A phenylalanine on a loop of shikimate kinase from Lactobacillales lies against both helices of the 63-residue minibinder examined here.

The target sequence: MSLIVLIGAQAVGKMTVGKELEKIIDGKLLYNHQTIDLYADFLGFTKETFRLSDMTRRELFQSFVVNKKDNLTKSIIFTIMIGFSEAYDRQFLQEIAAIFLDADEEVYFVELVTDLETRIERNVGEDRLAAKPSKRNLDFSHNELITSHKKWRLVSLPGELEALEPRAKTMTIDNTHRTPEATARKIKETFHL

The starting binder: MTIEELIERLEDTREQVVGIVAGLKEEIAAGKGPPEIHDDLHFNERLVLYLSDVIEELEEELQ

Co-folded model of the target and the binder:
């Protein structure tokens, strides 16, 4: 059993890389929003919704490491954005990793890093223009990406992610000039998945 | 609900949260608000960040 955590800021391609990785390993993609949306439909986007979502993730991961051979897959691929200056975010990452590591299962941290210019192009490029019929929402998305890049530390410092959990196997990959498919193959090859 | 409808709902929610953030900032600048206003501001700023990330993920799925 393993946990593969794809970490990155907006528009680094966490979802797309996760989908490509799901195709080439025995693993299932868990989107960050799945458990949050469950509670938000009843409670709104409140502090309680996020608490319940995090609790549900911990319980799922705990059951996954106990259930072993009865699981439908060997691995959970989990996508998340981490604010590295935020104690809550660092603690959450350490806690989910510990669930697997304390059960003698593997944890892989994959940080995706993409140049800001390329992230902007992915967010508002021709493919996204076709998917975003509202100009207002396109303008907002562009402004939010730029604002969040300046306001939040969404990329780890050298050695920071490794130090956060030394038992995890950690890699950083700059995918500015890589396809999602090539990125997923690199992850698989690096960790022998 | 379709992925497009979910994106639209999340975009509307994000716009509302941005309004809340602006209002909290105005109260802080005016020296108003309860002691917890700074925690409320931080939570809502993180919520904008979170909603933007989810919207991005859902838009990736449409491609």
């Amino acid at each position: 059993m393993s946990l593969i955590v794809l970490i990155g800021a907006q528009a680094v391609g966490k979802m797309t890389v996760g989908k490509e990785l799901e195709k080439i390993i025995d693993g299932k993609l868990l989107y960050n929003h799945q458990t949050i949306d469950l509670y938000a439909d009843f409670l709104g986007f409140t502090k309680e919704t996020f608490r319940l979502s995090d609790m549900t993730r911990r319980e799922l991961f705990q059951s996954f490491v106990v259930n072993k051979k009865d699981n439908l897959t060997k691995s959970i691929i989990f996508t998340i954005m981490i604010g590295f200056s935020e104690a809550y975010d660092r603690q959450f990452l350490q806690e989910i990793a510990a669930i697997f590591l304390d059960a003698d299962e593997e944890v892989y941290f994959v940080e995706l890093v993409t140049d800001l210019e390329t992230r902007i192009e992915r967010n508002v490029g021709e493919d996204r223009l076709a998917a975003k019929p509202s100009k207002r929402n396109l303008d907002f998305s562009h402004n939010e990406l730029i604002t969040s890049h300046k306001k939040w530390r969404l990329v780890s410092l050298p050695g920071e992610l490794e130090a956060l959990e030394p038992r995890a196997k950690t890699m950083t990959i700059d995918n500015t000039h890589r396809t999602p498919e090539a990125t997923a193959r690199k992850i698989k090859e690096t960790f022998h998945l | 609900m379709t992925i497009e409808e979910l994106i639209e709902r999340l975009e509307d929610t994000r716009e509302q949260v941005v309004g809340i953030v602006a209002g909290l900032k105005e109260e802080i600048a005016a020296g108003k608000g309860p002691p917890e206003i700074h925690d409320d501001l931080h939570f809502n700023e993180r919520l904008v960040l979170y909603l933007s990330d989810v919207i991005e993920e859902l838009e990736e799925e449409l491609q």

All structures and binding effects described here are computed; none is measured. Each step makes substitutions in the binder and compares the variant with the running best, initially the starting design. Only improvements are carried forward.

## Step 1: Leu10 and Arg46

Binder Leu10 touches target Phe45, while binder Arg46 forms salt bridges with target Glu86 and Asp89. Would binding suffer on changing leucine 10 to tyrosine and arginine 46 to proline?

Yes, predicted binding suffers greatly. The tyrosine adds a hydrogen bond to target Asp37, but the salt bridges vanish. Proline may also distort the second helix, though neither substitution is tested alone.

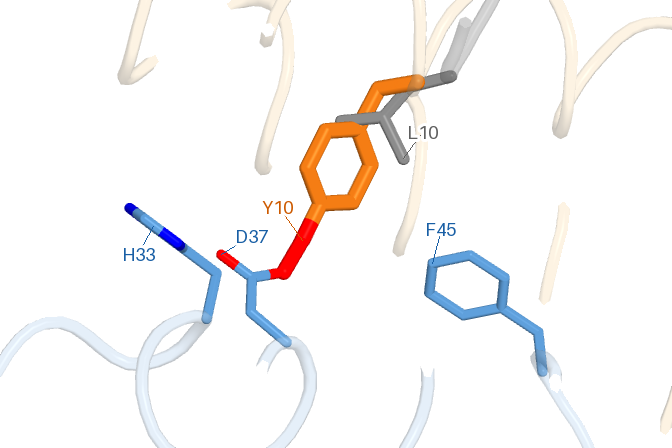
Leucine 10 (gray) to tyrosine (orange), with target His33, Asp37 and Phe45 (blue). Here and below, any dashes link polar atoms that lie close in one sampled model; the discussion ignores those that don't recur across predictions.

## Step 2: Asp53

Binder Asp53, in the second helix, pairs with target Lys14. Is aspartate 53 to tryptophan favourable for binding?

It is predicted to be unfavourable. The ring reaches target Asn32, Thr79 and Ile80, but the added contact apparently cannot replace the lost salt bridge.

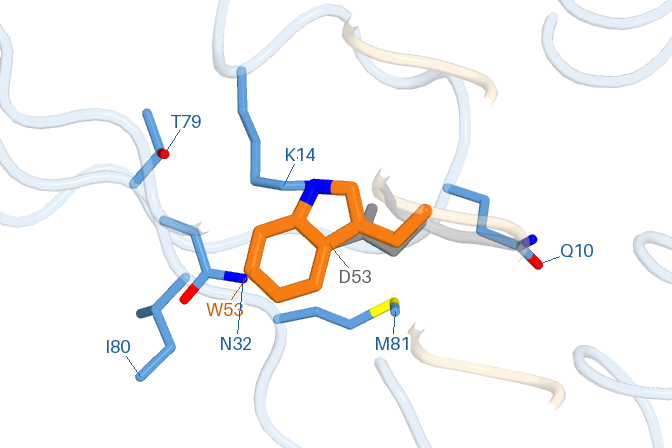
Aspartate 53 to tryptophan, with target Lys14, Asn32, Thr79 and Ile80.

## Step 3: Glu11

On the first helix, binder Glu11 hydrogen-bonds to target Asn137. How does glutamate 11 to leucine compare with the running best?

It probably matches it. Leucine still touches that asparagine, and binder Arg14 now hydrogen-bonds to it, perhaps compensating.

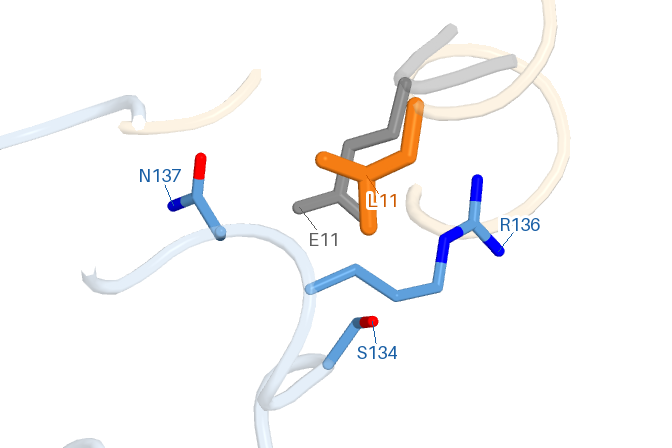
Glutamate 11 to leucine, near target Arg136 and Asn137.

## Step 4: Glu57

Binder Glu57 meets target Met15 and hydrogen-bonds to target Thr79. Would changing glutamate 57 to phenylalanine hurt binding?

No, it is expected to hold steady. The ring adds contact with target Lys14, Tyr31 and His33, which may offset the missing hydrogen bond.

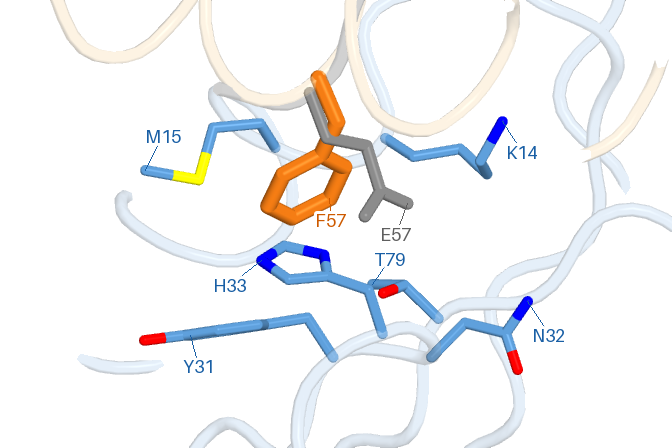
Glutamate 57 to phenylalanine, among target Lys14, Met15, Tyr31 and His33.

## Step 5: Glu11 and Asp53

These binder acids engage target Asn137 and Lys14, respectively. Is glutamate 11 to asparagine with aspartate 53 to tyrosine favourable?

The prediction is unfavourable. Asparagine finds no lasting partner, and tyrosine trades the salt bridge for a hydrogen bond to target Thr79. As in step 2, losing that charge pair is a plausible cost.

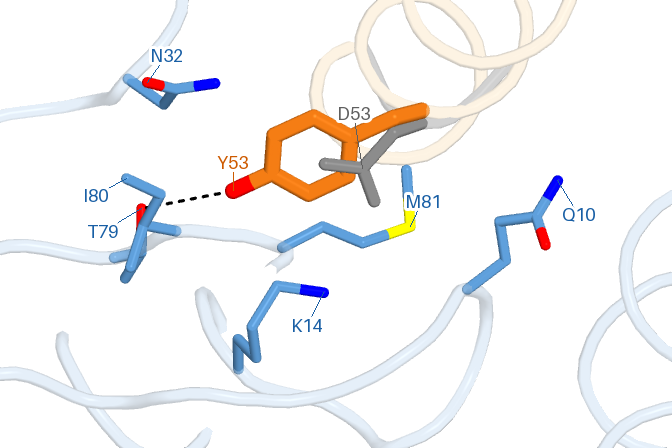
Aspartate 53 to tyrosine, with target Lys14, Thr79 and Met81.

## Step 6: Glu45 and Leu51

Binder Glu45 pairs with target Lys151, and binder Leu51 rests against target Phe45. How does the design fare with glutamate 45 to alanine and leucine 51 to tyrosine?

It probably underperforms the running best. The binder shifts, alanine touches target Trp152 instead of the lysine, and tyrosine only grazes the phenylalanine. Either loss could be responsible.

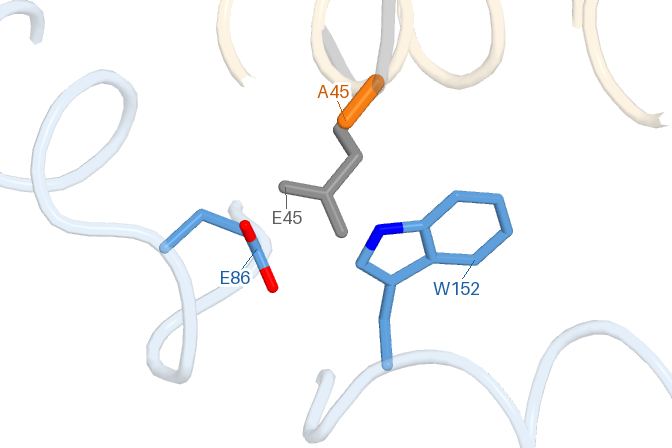
Glutamate 45 to alanine near target Glu86 and Trp152, with the old binder overlaid on the new pose.

## Step 7: Phe43 and Leu49

Binder Phe43 contacts target Thr46, Lys47 and Phe50; binder Leu49 nestles among target Met81, Trp152 and Leu154. Would binding suffer with phenylalanine 43 to aspartate and leucine 49 to asparagine?

Yes, modelled binding suffers severely, and the binder moves. Aspartate makes no stable contact, while asparagine hydrogen-bonds to target Asp89 and the backbone of target Met81. Polar groups seem poor replacements on these largely hydrophobic patches.

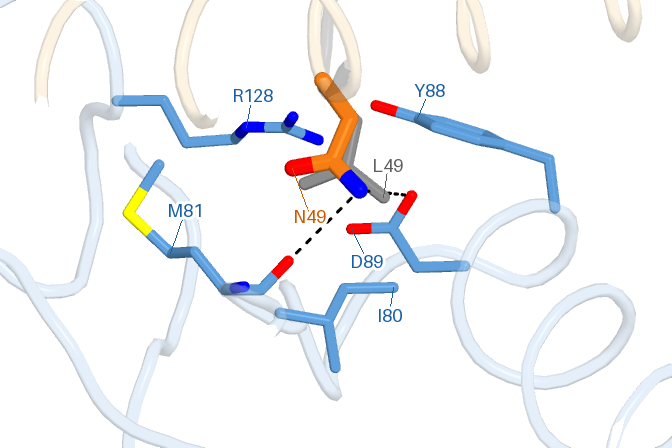
Leucine 49 to asparagine near target Met81 and Asp89, with the old binder overlaid on the new pose.

## Step 8: Leu49 and Asp53

Both binder residues touch target Met81, and the aspartate also pairs with target Lys14. Is leucine 49 to glycine with aspartate 53 to threonine favourable?

It is computed to be strongly unfavourable. The binder cannot be placed reliably, so there are no new contacts to interpret. Removing hydrophobic bulk and a salt bridge together may leave too little to anchor it.

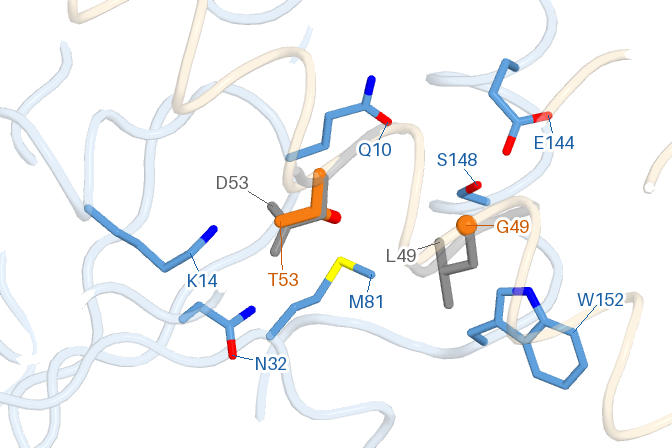
Leucine 49 to glycine and aspartate 53 to threonine, with target Lys14, Met81 and Trp152.

## Step 9: Leu10 and Tyr50

Both binder residues lean on target Phe45, and the tyrosine also covers target Ile36 and Phe50. How do leucine 10 to valine and tyrosine 50 to histidine affect the design?

It probably falls behind the running best. Valine keeps its contact, but histidine retains only target Phe50, suggesting that thinner hydrophobic coverage contributes.

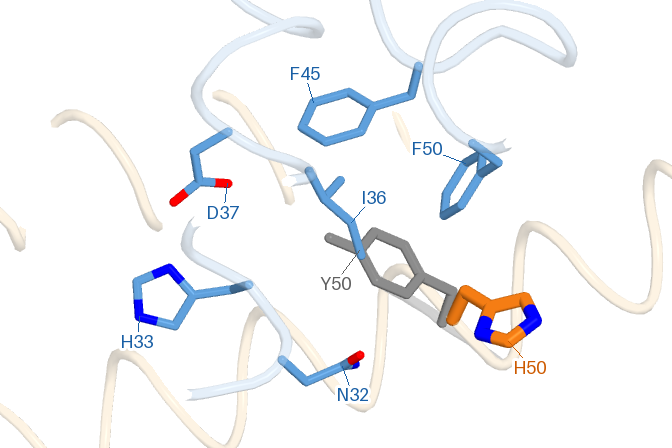
Tyrosine 50 to histidine, with target Ile36, Phe45 and Phe50.

## Step 10: Val54 and Glu57

Binder Val54 touches target His33, and binder Glu57 reaches target Met15 and Thr79. Would valine 54 to isoleucine with glutamate 57 to aspartate weaken binding?

No, predicted binding holds steady. These conservative substitutions preserve the contacts except for the hydrogen bond to the threonine, which again looks dispensable.

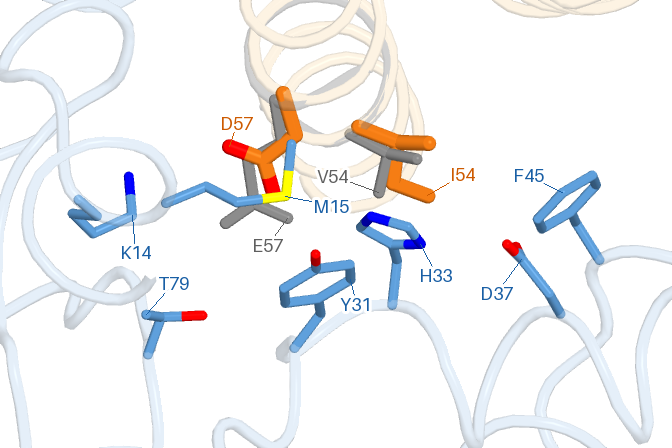
Valine 54 to isoleucine and glutamate 57 to aspartate, with target Met15, His33 and Thr79.

## Step 11: Glu45

Given the salt bridge from binder Glu45 to target Lys151, is glutamate 45 to aspartate favourable or unfavourable?

Neither; the prediction looks neutral. The shorter acid touches target Trp152 and keeps the bridge, which likely explains the tolerance.

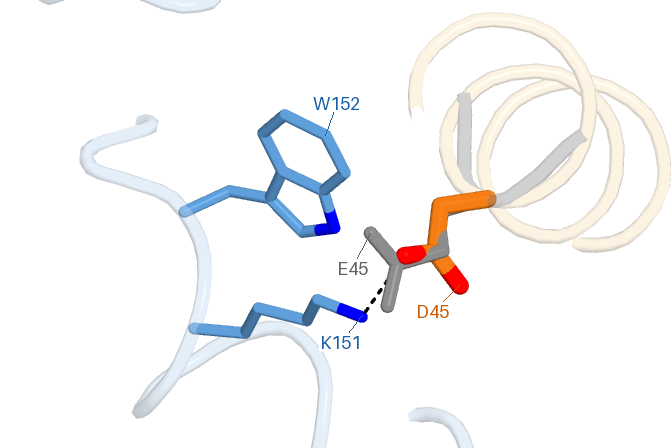
Glutamate 45 to aspartate, beside target Lys151 and Trp152.

## Step 12: Glu60 and Glu61

Near the second helix's end, binder Glu60 hydrogen-bonds to target Met15 and Thr16, while binder Glu61 skims target Lys19 and Tyr31. How does the design fare with glutamate 60 to methionine and glutamate 61 to leucine?

It probably outperforms the running best, and both substitutions are carried forward. Methionine settles against target Ala11, Gly13 and Arg122, and leucine against target Met15, Thr16 and Lys19. Nonpolar contact seems to suit this region, though each residue's share is unknown.

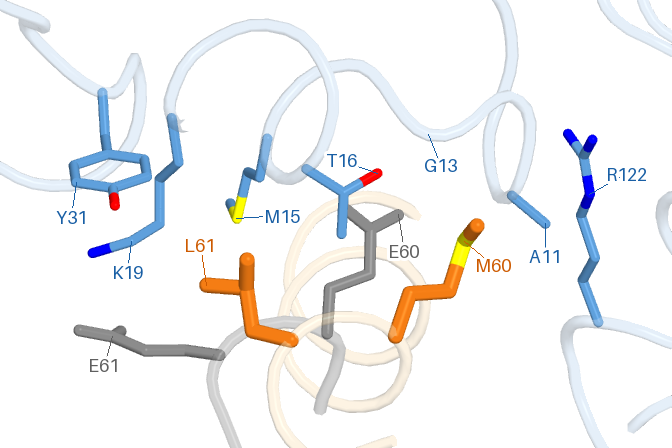
Glutamate 60 to methionine and glutamate 61 to leucine, with target Ala11, Met15, Lys19 and Arg122.

## Step 13: Leu6

On the first helix, binder Leu6 only brushes target His33 and Asp37. Would binding suffer on changing leucine 6 to arginine?

No, predicted binding improves, and the arginine joins the running best. Its new salt bridge with target Asp37 is the likely reason, even though bridges elsewhere lapse.

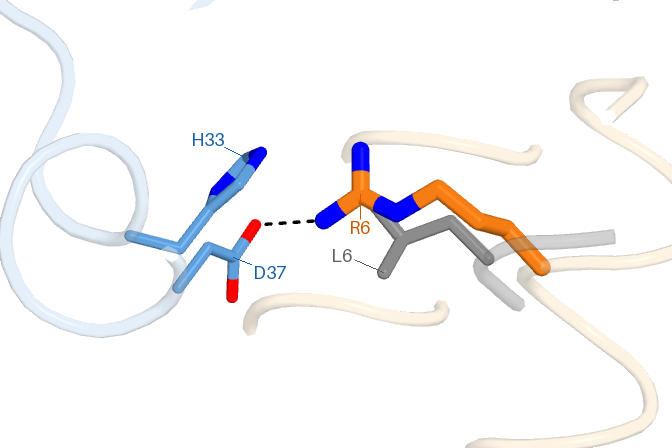
Leucine 6 to arginine, near target His33 and Asp37.

## Step 14: Tyr50 and Met60

Binder Tyr50 now spans target His33, Ile36, Phe45 and Phe50, and binder Met60 meets target Ala11, Gly13 and Arg122. Is tyrosine 50 to methionine with methionine 60 to glutamine favourable?

It is predicted to be very unfavourable. The new methionine holds only target Phe50, and glutamine hardly reaches the target. Lost packing at either site could explain the drop.

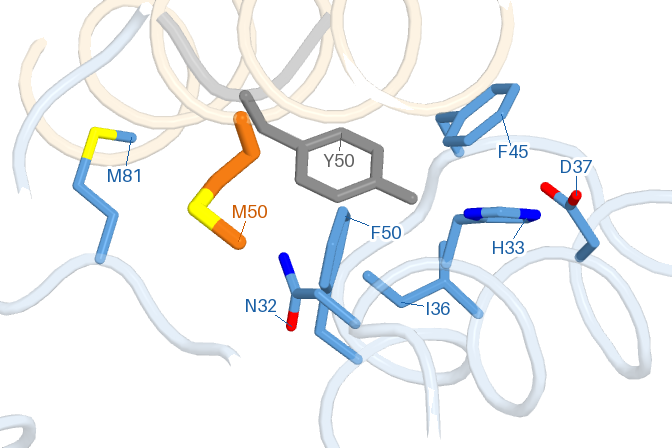
Tyrosine 50 to methionine, with target His33, Ile36, Phe45 and Phe50.

## Step 15: Glu45 and Gln63

Binder Glu45 still pairs with target Lys151, while the binder's terminal Gln63 grazes target Arg122. How do glutamate 45 to isoleucine and glutamine 63 to asparagine affect the design?

It probably underperforms the running best. Isoleucine touches target Trp152, asparagine has no steady partner, and binder Leu49 loses target Met81 and Leu154. The missing salt bridge may contribute, consistent with steps 6 and 11.

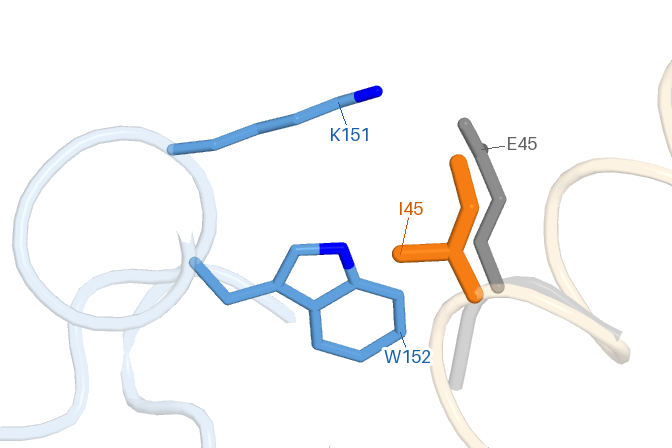
Glutamate 45 to isoleucine, beside target Lys151 and Trp152.

## Step 16: Glu59

Binder Glu59 forms a salt bridge with target Arg128. Would glutamate 59 to tryptophan hurt binding?

No, modelled binding is about the same. The ring lies against target Arg128 and Ala131, while binder Glu56 takes over the bridge, possibly balancing the loss.

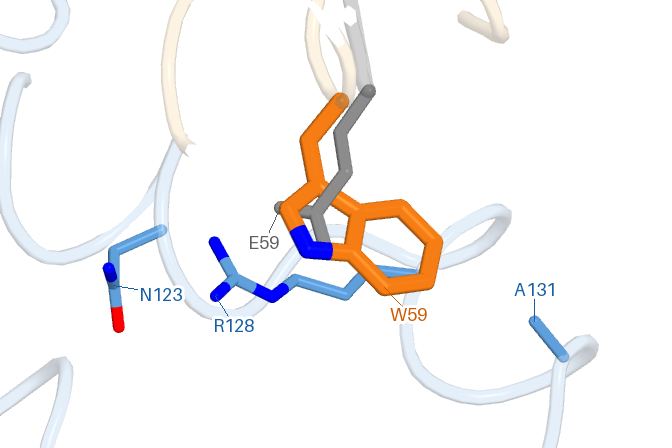
Glutamate 59 to tryptophan, with target Arg128 and Ala131.

## Step 17: Arg9, Pro34, Leu49 and Glu56

Binder Arg9 and the binder's loop residue Pro34 currently lack stable target contacts. Binder Leu49 touches target Met81, Trp152 and Leu154, and binder Glu56 touches target Ala11 and Asn123. Is it favourable to combine arginine 9 to tyrosine, proline 34 to threonine, leucine 49 to valine and glutamate 56 to alanine?

The prediction is favourable, and all four are kept. Tyrosine brushes target Phe45, threonine stays unengaged, valine fits among target Met81, Ser148 and Trp152, and alanine retains target Ala11. These contacts do not clearly explain the gain, and no single substitution can take the credit.

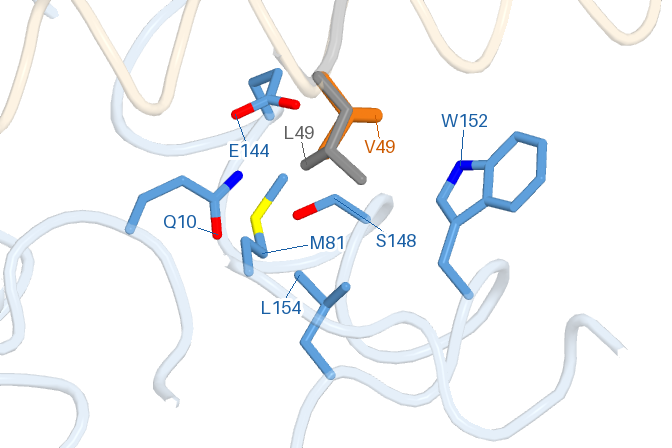
Leucine 49 to valine, among target Met81, Ser148 and Trp152.

## What this target wants

The best design overall combines steps 12, 13 and 17 and is predicted to bind far better than the start.

Its sequence: MTIEERIEYLEDTREQVVGIVAGLKEEIAAGKGTPEIHDDLHFNERLVVYLSDVIAELEMLLQ

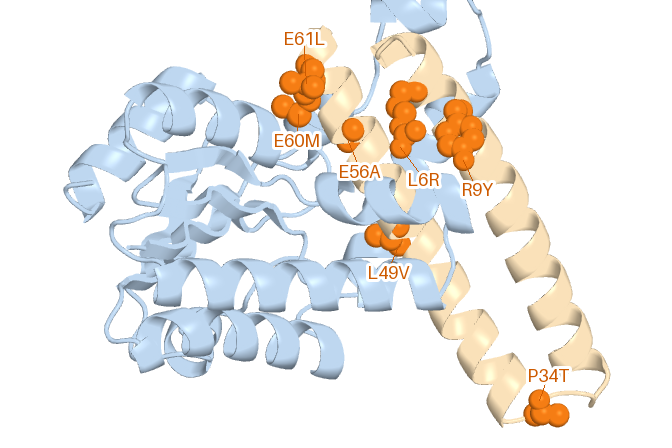
The final complex, with the target pale blue, the binder pale orange and side chains that differ from the start as orange spheres.

The predictions favour an interface carried mainly by the binder's second helix, although much of the evidence comes from combined substitutions. They favour binder Tyr50 across target Ile36, Phe45 and Phe50, supported by binder Phe43, Leu10 and Leu51. Binder position 49 suits leucine or valine against target Met81 and Trp152, and positions 60 and 61 suit nonpolar side chains near target Ala11 and Met15.

Around this packing, they favour matched charges: binder Asp53 for target Lys14, an acid at binder position 45 for target Lys151, binder Arg6 for target Asp37 and, less certainly, binder Arg46 for target Asp89. Binder positions 11, 54, 57 and 59 tolerate some variation.

The predictions argue against proline within the second helix, aromatic rings in place of binder Asp53, histidine or methionine in place of binder Tyr50, and polar residues or glycine where binder positions 43 and 49 meet hydrophobic surface.